# Side-chain edits in a minibinder for ribosomal protein L19

The binder covers a surface made mostly of β-strands on 50S ribosomal protein L19 from Francisella tularensis, where aromatic and aliphatic side chains lie among charged and polar ones. It is an 87-residue helical minibinder that faces this surface with helices 1 and 2. All structures and changes in binding described here come from computation, not experiment.

Target sequence, possibly a single domain of the protein: FNPGDYITVNFWIKEGDKQIIQAFKGFVIIKRNRGIHSAFTVRKMSSGMGVEITFKTHSPLIDSIIVEKIADVRRAKL

Starting binder: SEEEEEEKKILRKEIRELIIEIFEKIEKALDKVKSKKEAAAVQRMYQAYFSYLEEVQEAIDEDSLEEFEEVFQKLKRLLREVERELQ

The predicted pose of the binder on its target:
Amino acid sequence: FNPGDYITVNFWIKEGDKQIIQAFKGFVIIKRNRGIHSAFTVRKMSSGMGVEITFKTHSPLIDSIIVEKIADVRRAKL
Amino acid sequence: SEEEEEEKKILRKEIRELIIEIFEKIEKALDKVKSKKEAAAVQRMYQAYFSYLEEVQEAIDEDSLEEFEEVFQKLKRLLREVERELQ
């Protein structure tokens, strides 16, 4: 995934055989590829206001990342 | 001890319930944001929430009653803060 993509970050907590999966959706605004220090920032918008959360790419809390929409410039005809 | 194991079992269940409830309420608070000040508050709530999830994972890895109790209190405080924001 790349800056501008709309993604879902699924995160979880393991507790024995049980796990809790929750999702944070938003646009990728920054991605830093630094090996184990890699991180990305996701912006979630609500009514013109936004919150930004930075995730460590290799965080054990992250279960999966799903690309919901690829950035328009890459897919849309200009 | 047996008492510690039972207390940890109770705390883990309560922590799991808090994790689910807090996230749902933070998302509801975001949907009600109408100002930059409110957005900043919700952003801090998300940041605290994910930090506390890391602490929960550490408590699970350590199997430490003290760590479970510490993060449980932090989660309860966060829930009260989020509920205040929703009012």
């Amino acid at each position: 995934f790349n800056p501008g993509d709309y993604i879902t970050v699924n995160f979880w907590i393991k507790e024995g055989d049980k796990q809790i999966i929750q999702a944070f959706k938003g646009f990728v605004i920054i991605k830093r590829n630094r090996g184990i220090h890699s991180a990305f920032t996701v912006r979630k918008m609500s009514s013109g206001m936004g919150v930004e959360i930075t995730f460590k790419t290799h965080s054990p809390l992250i279960d999966s990342i799903i690309v919901e929409k690829i950035a328009d410039v890459r897919r849309a005809k200009l | 001890s047996e008492e510690e194991e039972e207390e940890k079992k109770i705390l883990r269940k309560e922590i799991r319930e808090l994790i689910i409830e807090i996230f749902e309420k933070i998302e509801k608070a975001l949907d009600k944001v109408k100002s930059k000040k409110e957005a900043a508050a919700v952003q801090r709530m998300y940041q605290a929430y994910f930090s506390y999830l890391e602490e929960v994972q550490e408590a699970i890895d350590e199997d430490s009653l003290e760590e479970f109790e510490e993060v449980f209190q932090k989660l309860k405080r966060l829930l009260r803060e989020v509920e205040r924001e929703l009012q």

Each variant is compared with the parent, the best design up to that point. Edits always refer to the binder.

## 1. Y46L+F50R

In helix 2, Tyr46 rests on target Phe24, Val51 and Ile53, and Phe50 on target Phe11, Ile53 and Phe55. The pair is predicted to be severely damaging. No reliable binding pose emerges, plausibly because two rings leave a hydrophobic patch and a charge enters it.

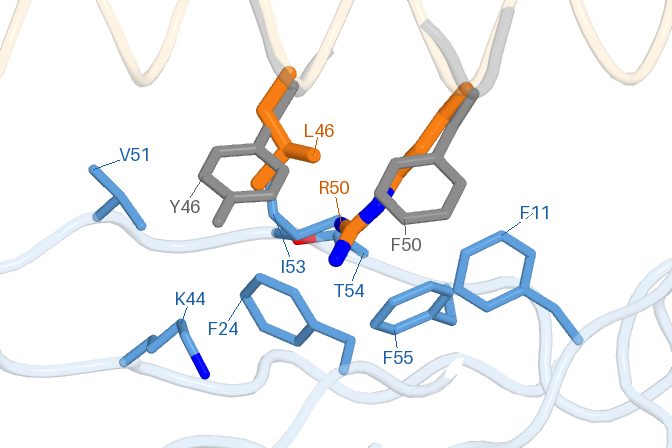
Y46L+F50R laid onto the parent's pose near target Phe11, Phe24, Ile53 and Phe55, with old side chains gray, new ones orange and target residues blue. Dashes in these pictures mark polar contacts in a single prediction; the description keeps to bonds found in a majority of the models.

## 2. R12P+F50L

Arg12 in helix 1 forms a salt bridge with target Glu15, while Phe50 sits on the hydrophobic patch. These edits are predicted to be tolerated, with no gain, so the parent stays. Pro12 makes no lasting contact, Leu50 keeps target Phe11 and Phe55, and binder Gln47 gains a hydrogen bond to the target Thr54 backbone. The salt bridge seems dispensable, and leucine apparently preserves enough nonpolar contact.

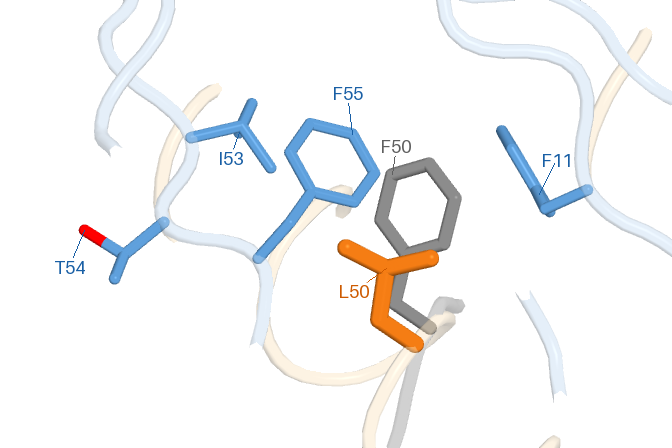
F50L beside target Phe11, Ile53 and Phe55.

## 3. R12Y+E27Y+L30V+L53I

Arg12 and Glu27 pair with target Glu15 and Lys44, respectively. Leu30 lies against target Lys44, Ser46 and Val51, and Leu53 against target Phe11, Ile13 and Leu61. Severe damage is predicted, and the variant cannot be placed with confidence. Removing both salt bridges while adding β-branched residues, which suit helices less well than leucine, could explain this.

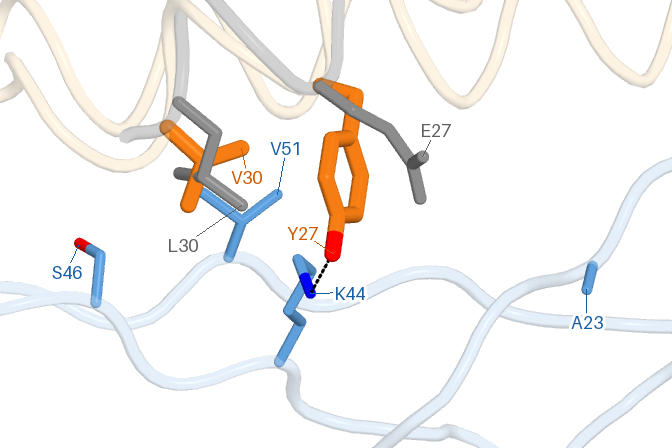
L30V and E27Y near target Ala23, Lys44, Ser46 and Val51.

## 4. Q43L+Y49L

Both helix 2 residues make hydrogen bonds: Gln43 to the target Glu52 backbone and Tyr49 to target Gln22. They also touch target Val51 and Phe11, respectively. The double edit is predicted to be highly damaging, leaving no dependable pose. Leucine side chains cannot form either bond, suggesting that polar anchoring matters at one or both sites.

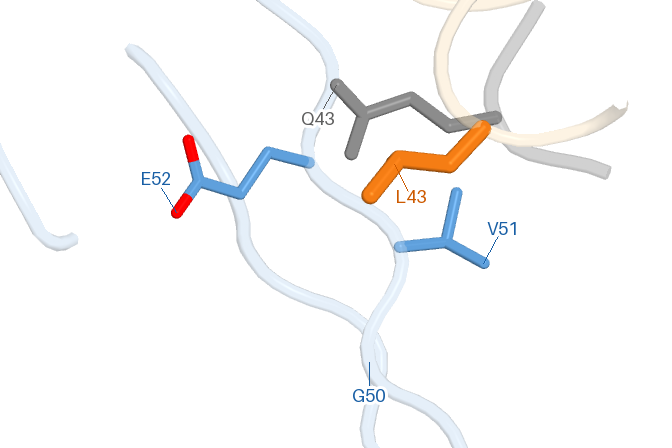
Q43L beside target Gly50, Val51 and Glu52.

## 5. R12K+Q43E

Arg12 pairs with target Glu15, and Gln43 bonds to the target Glu52 backbone. The predicted effect is neutral, and the parent is retained. Lys12 keeps the salt bridge, while Glu43 keeps the hydrogen bond and adds packing against Glu52, although binder Val42 loses target Val51. Preserving the polar links probably accounts for the lack of change.

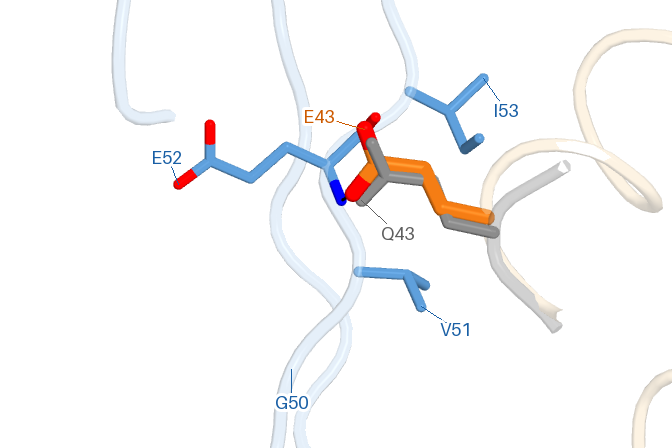
Q43E with target Val51, Glu52 and Ile53.

## 6. R12K+K36E

Arg12 contacts target Glu15, whereas Lys36, at the start of helix 2, only grazes target Met49. This combination is predicted to be tolerated but does not replace the parent. Lys12 touches Glu15 without a salt bridge, and Glu36 remains peripheral. Neither site appears to depend on charge pairing.

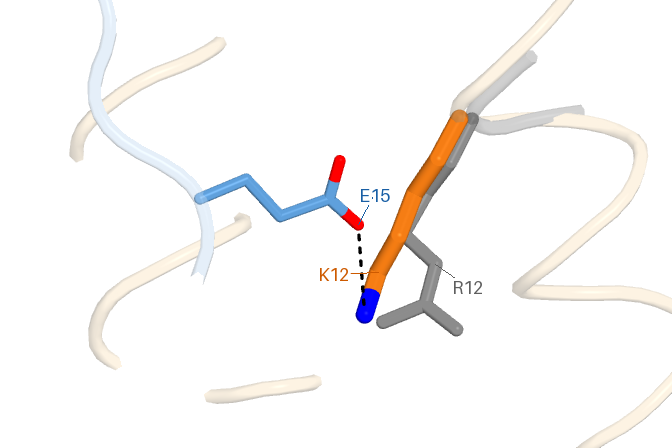
R12K next to target Glu15.

## 7. Y49H+I60F+F68L

Tyr49 contacts target Phe11 and Gln22, Ile60 in helix 2 scarcely reaches target Ile13 and Lys14, and Phe68 in helix 3 has no stable target contact. The variant is predicted to be advantageous and becomes the parent.

His49 keeps the Gln22 hydrogen bond but gives up Phe11, Phe60 settles onto target Ile13 and Glu15, and Leu68 stays off the interface. Binder Arg16 and Gln57 pick up target Lys18 and Leu61, respectively, while binder Phe50 loses target Ile53 and binder Leu53 loses Leu61. The longer reach of Phe60 may help, though the edits' contributions cannot be separated.

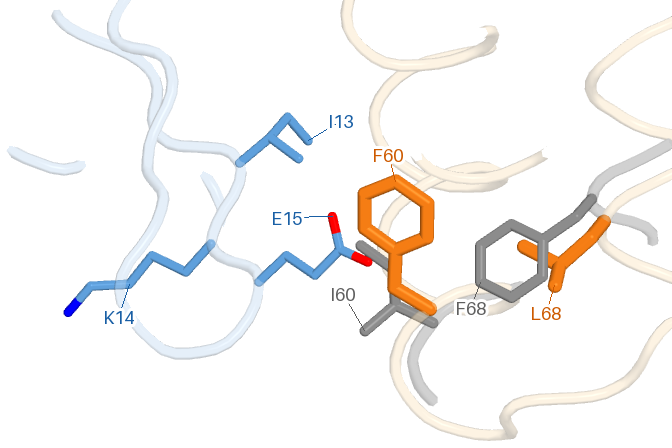
I60F and F68L, shown with target Ile13, Lys14 and Glu15.

## 8. F23A+K36W

Phe23 in helix 1 lies on target Gln22, and Lys36 brushes target Met49. The edits are predicted to be damaging. Ala23 hardly reaches Gln22, and binder Ile19 trades a backbone hydrogen bond to that residue for packing. Trp36 now rests on Met49 and binder Leu53 gains target Phe11 and Gln22, but these additions apparently fail to offset the missing ring.

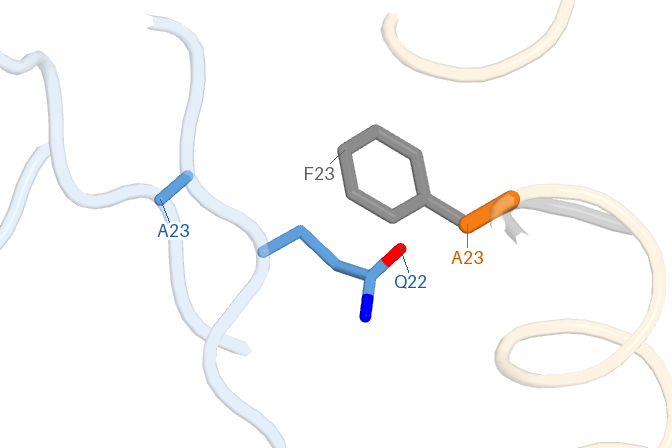
F23A beside target Gln22 and Ala23.

## 9. E54Y+F60D

In helix 2, Glu54 touches target Leu61 and Phe60 covers target Ile13 and Glu15. The predictions class this pair as damaging. Tyr54 spreads across target Phe11, Ser59 and Leu61, but Asp60 places a negative charge near Glu15, which loses its salt bridges to binder Arg12 and Arg16. Repulsion and lost packing at position 60 are likely contributors.

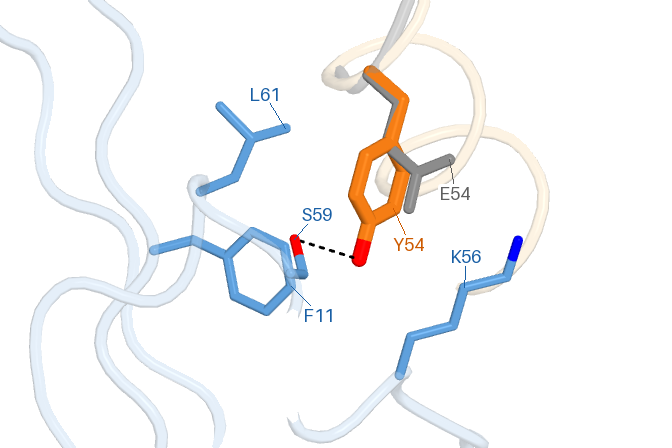
E54Y with target Phe11, Lys56, Ser59 and Leu61.

## 10. D31N+F60Q

Asp31 in helix 1 lightly contacts target Ser46 and Ser47, and Phe60 lies over target Ile13 and Glu15. The variant is predicted to be strongly damaging, with no well-defined pose. Glutamine is uncharged, so the loss of nonpolar cover at position 60 may matter even without repulsion, although D31N could also contribute.

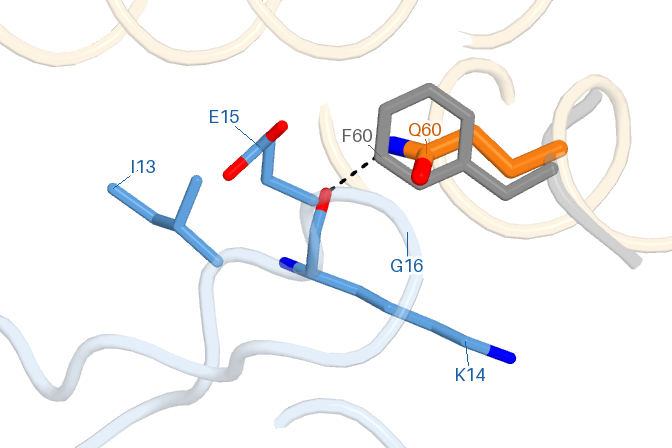
F60Q near target Ile13, Lys14 and Glu15.

## 11. R12K+V56A

Arg12 forms its salt bridge with target Glu15, and Val56 in helix 2 makes only marginal contact with target Ile13. Together the edits are predicted to be advantageous, and both pass into the new parent. Lys12 touches Glu15 without the bridge, and Ala56 has no persistent contact. These contacts do not explain the gain, though alanine's preference for helices may play a part.

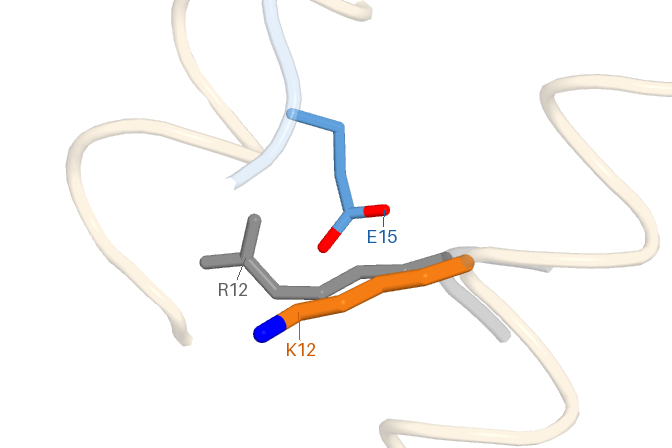
R12K alongside target Glu15.

## 12. K28I+L30F+K36E

Leu30 packs against target Lys44, Ser46 and Val51, with a backbone hydrogen bond to Ser46. Lys28 makes no regular target contact, and Lys36 skims target Met49. The set is predicted to be neutral and is not carried forward. Phe30 extends to target Met45 and Gly50 but loses the hydrogen bond, changes that may cancel out. Ile28 and Glu36 engage the target no more than the lysines do.

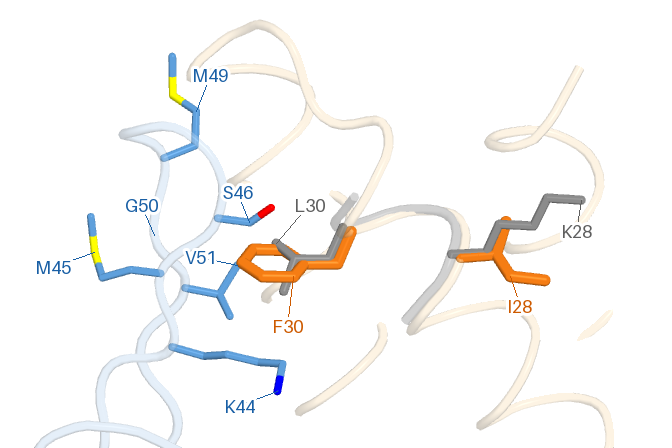
L30F and K28I, shown with target Lys44, Met45, Ser46, Gly50 and Val51.

## 13. L30K+A39P+F50V+Q57L

Leu30 and, loosely, Ala39 lie near target Val51. Phe50 covers target Phe11, Phe24, Ile53 and Phe55, while Gln57 touches target Leu61 and bonds to the target Lys14 backbone. The prediction is severely damaging, and no credible pose remains. Possible causes include a charge at a packing site, a proline within helix 2, reduced hydrophobic contact and a lost hydrogen bond.

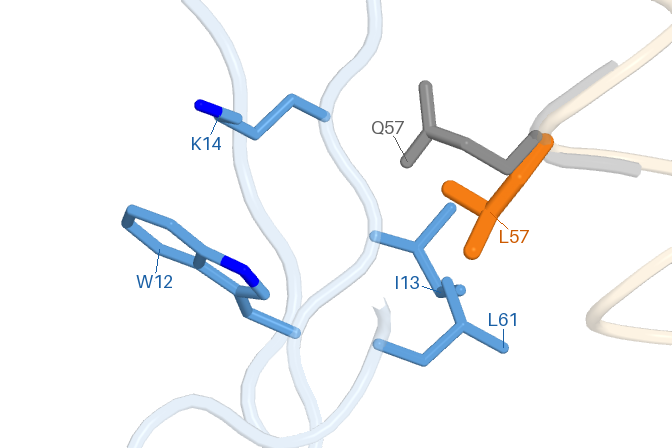
Q57L laid onto the parent's pose near target Trp12, Ile13, Lys14 and Leu61.

## 14. F23Y+F60I

Phe23 rests on target Gln22, and Phe60 on target Ile13 and Glu15. This pair is predicted to be damaging. Tyr23 adds packing and a hydrogen bond to the backbone of target Ala23, and Ile60 keeps both neighbors, but binder Ile19 loses target Ile20. Isoleucine may cover its site less fully than a ring, though the contacts give no clear answer.

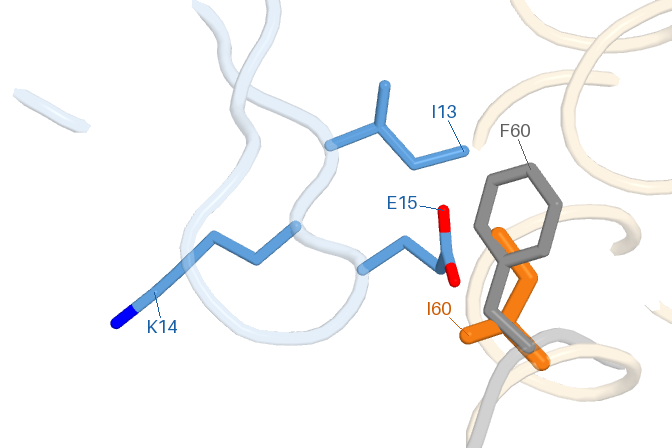
F60I beside target Ile13, Lys14 and Glu15.

## 15. I19L+V42W+E54K

Ile19 in helix 1 touches target Ile20 and makes a backbone hydrogen bond to target Gln22. Val42 meets target Val51, and Glu54 meets target Leu61. The combination is predicted to be very damaging, and its placement becomes uncertain. Tryptophan may crowd Val51, or Lys54 may be repelled by nearby target Lys56.

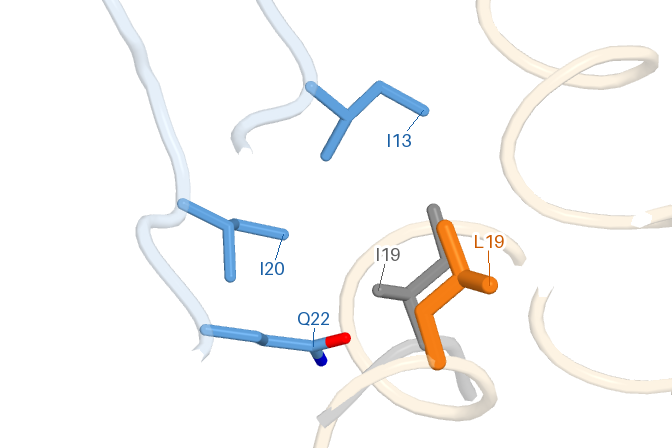
I19L with target Ile13, Ile20 and Gln22.

## 16. F23V+E27S+F60D

Phe23 lies against target Gln22, Glu27 just reaches target Ala23, and Phe60 covers target Ile13 and Glu15. These edits are predicted to be severely damaging, with no trustworthy pose. Removing a ring from each helix while again putting an acid near Glu15 is a reasonable explanation.

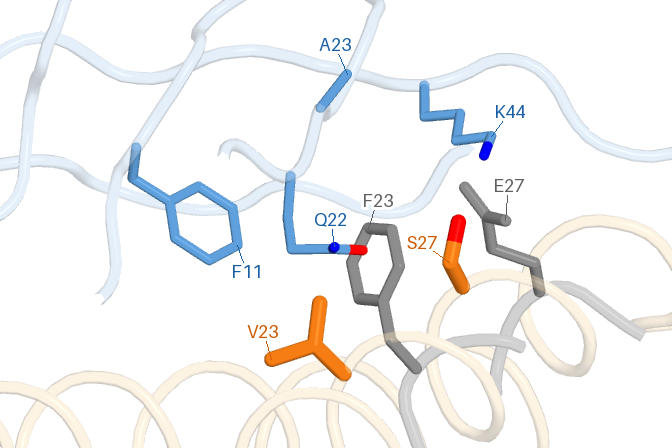
F23V and E27S near target Phe11, Gln22, Ala23 and Lys44.

## 17. K12R+L30T

Lys12 touches target Glu15, and Leu30 sits against target Lys44, Ser46 and Val51. The variant is predicted to be damaging. Arg12 restores the salt bridge and binder Gln47 bonds to the target Thr54 backbone, but Thr30 retains only its backbone hydrogen bond to Ser46. Lost packing at position 30 probably outweighs the polar gains, although reversing R12K may also carry a cost.

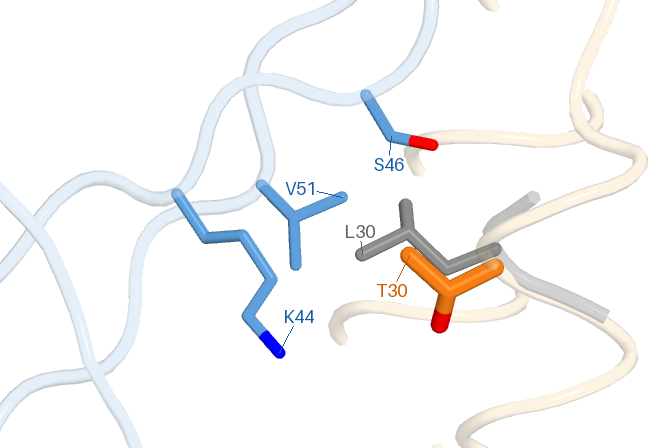
L30T beside target Lys44, Ser46 and Val51.

## 18. L30F+K32R+V42I+F72A

Leu30 contacts target Lys44, Ser46 and Val51, and Val42 also meets Val51. Lys32 in helix 1 and Phe72 in helix 3 have no sustained target contact. The set is predicted to be advantageous and is carried forward.

Phe30 adds target Met45, Met49 and Gly50 while keeping the Ser46 hydrogen bond, and binder Val33 gains packing on Ser46. Ile42 only grazes Val51, and Arg32 and Ala72 remain off the interface. Broader coverage with the bond intact may explain the gain, but L30F also occurs in neutral variant 12, so the accompanying edits may matter.

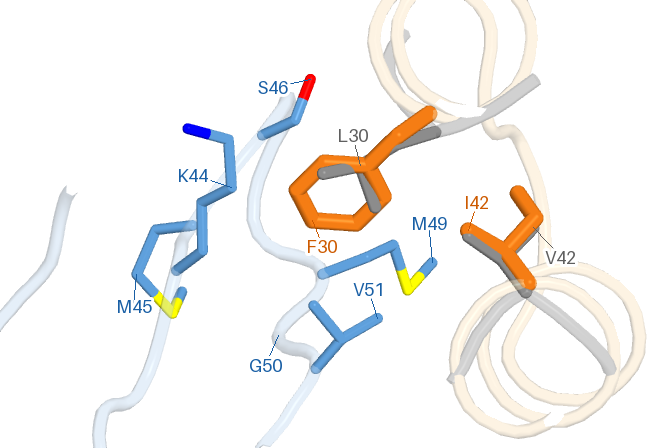
L30F and V42I with target Lys44, Met45, Ser46, Met49, Gly50 and Val51.

## The resulting design

Variant 18 is the best design overall, with a confidently modelled interface and a large predicted improvement over the start. It carries R12K+L30F+K32R+V42I+Y49H+V56A+I60F+F68L+F72A.

Final binder: SEEEEEEKKILKKEIRELIIEIFEKIEKAFDRVKSKKEAAAIQRMYQAHFSYLEEAQEAFDEDSLEELEEVAQKLKRLLREVERELQ

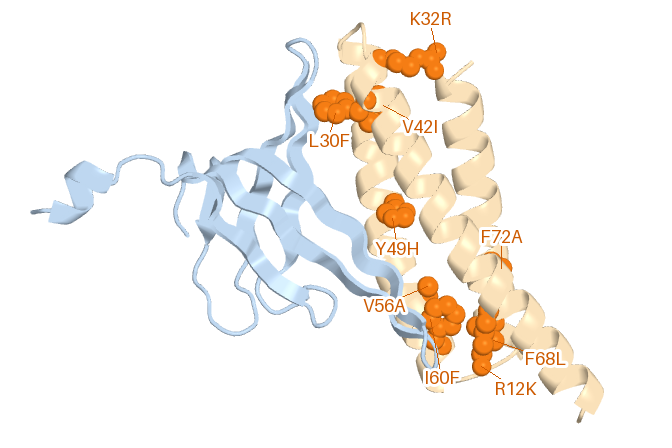
The final complex, with the target pale blue, the binder pale orange and side chains that differ from the start as orange spheres.

## What the target asks of a binder

Because every variant combines edits, preferences at single positions are inferences. The predictions favor a hydrophobic center, with binder Tyr46 and Phe50 over target Phe11, Phe24, Val51, Ile53 and Phe55, and binder Leu53 on target Ile13. Leucine is also tolerated at position 50. Around this center, they favor leucine or phenylalanine at 30 against target Lys44, Ser46 and Val51, phenylalanine at 23 on target Gln22, and phenylalanine at 60 over target Ile13 and Glu15.

The favored designs keep hydrogen-bonding side chains in place: glutamine or glutamate at binder position 43 for the target Glu52 backbone, histidine or tyrosine at 49 for target Gln22, and glutamine at 57 for the target Lys14 backbone. They also retain binder Ile19 against target Ile20, and binder Arg16 and Glu54 opposite target Glu15 and Lys56. Positions 12 and 36 appear more forgiving.

The predictions disfavor small or charged residues at positions 23, 30 and 50, polar residues at 60, particularly an acid beside target Glu15, and replacing the polar anchors with leucine. Extra contacts elsewhere do not reliably compensate for these losses.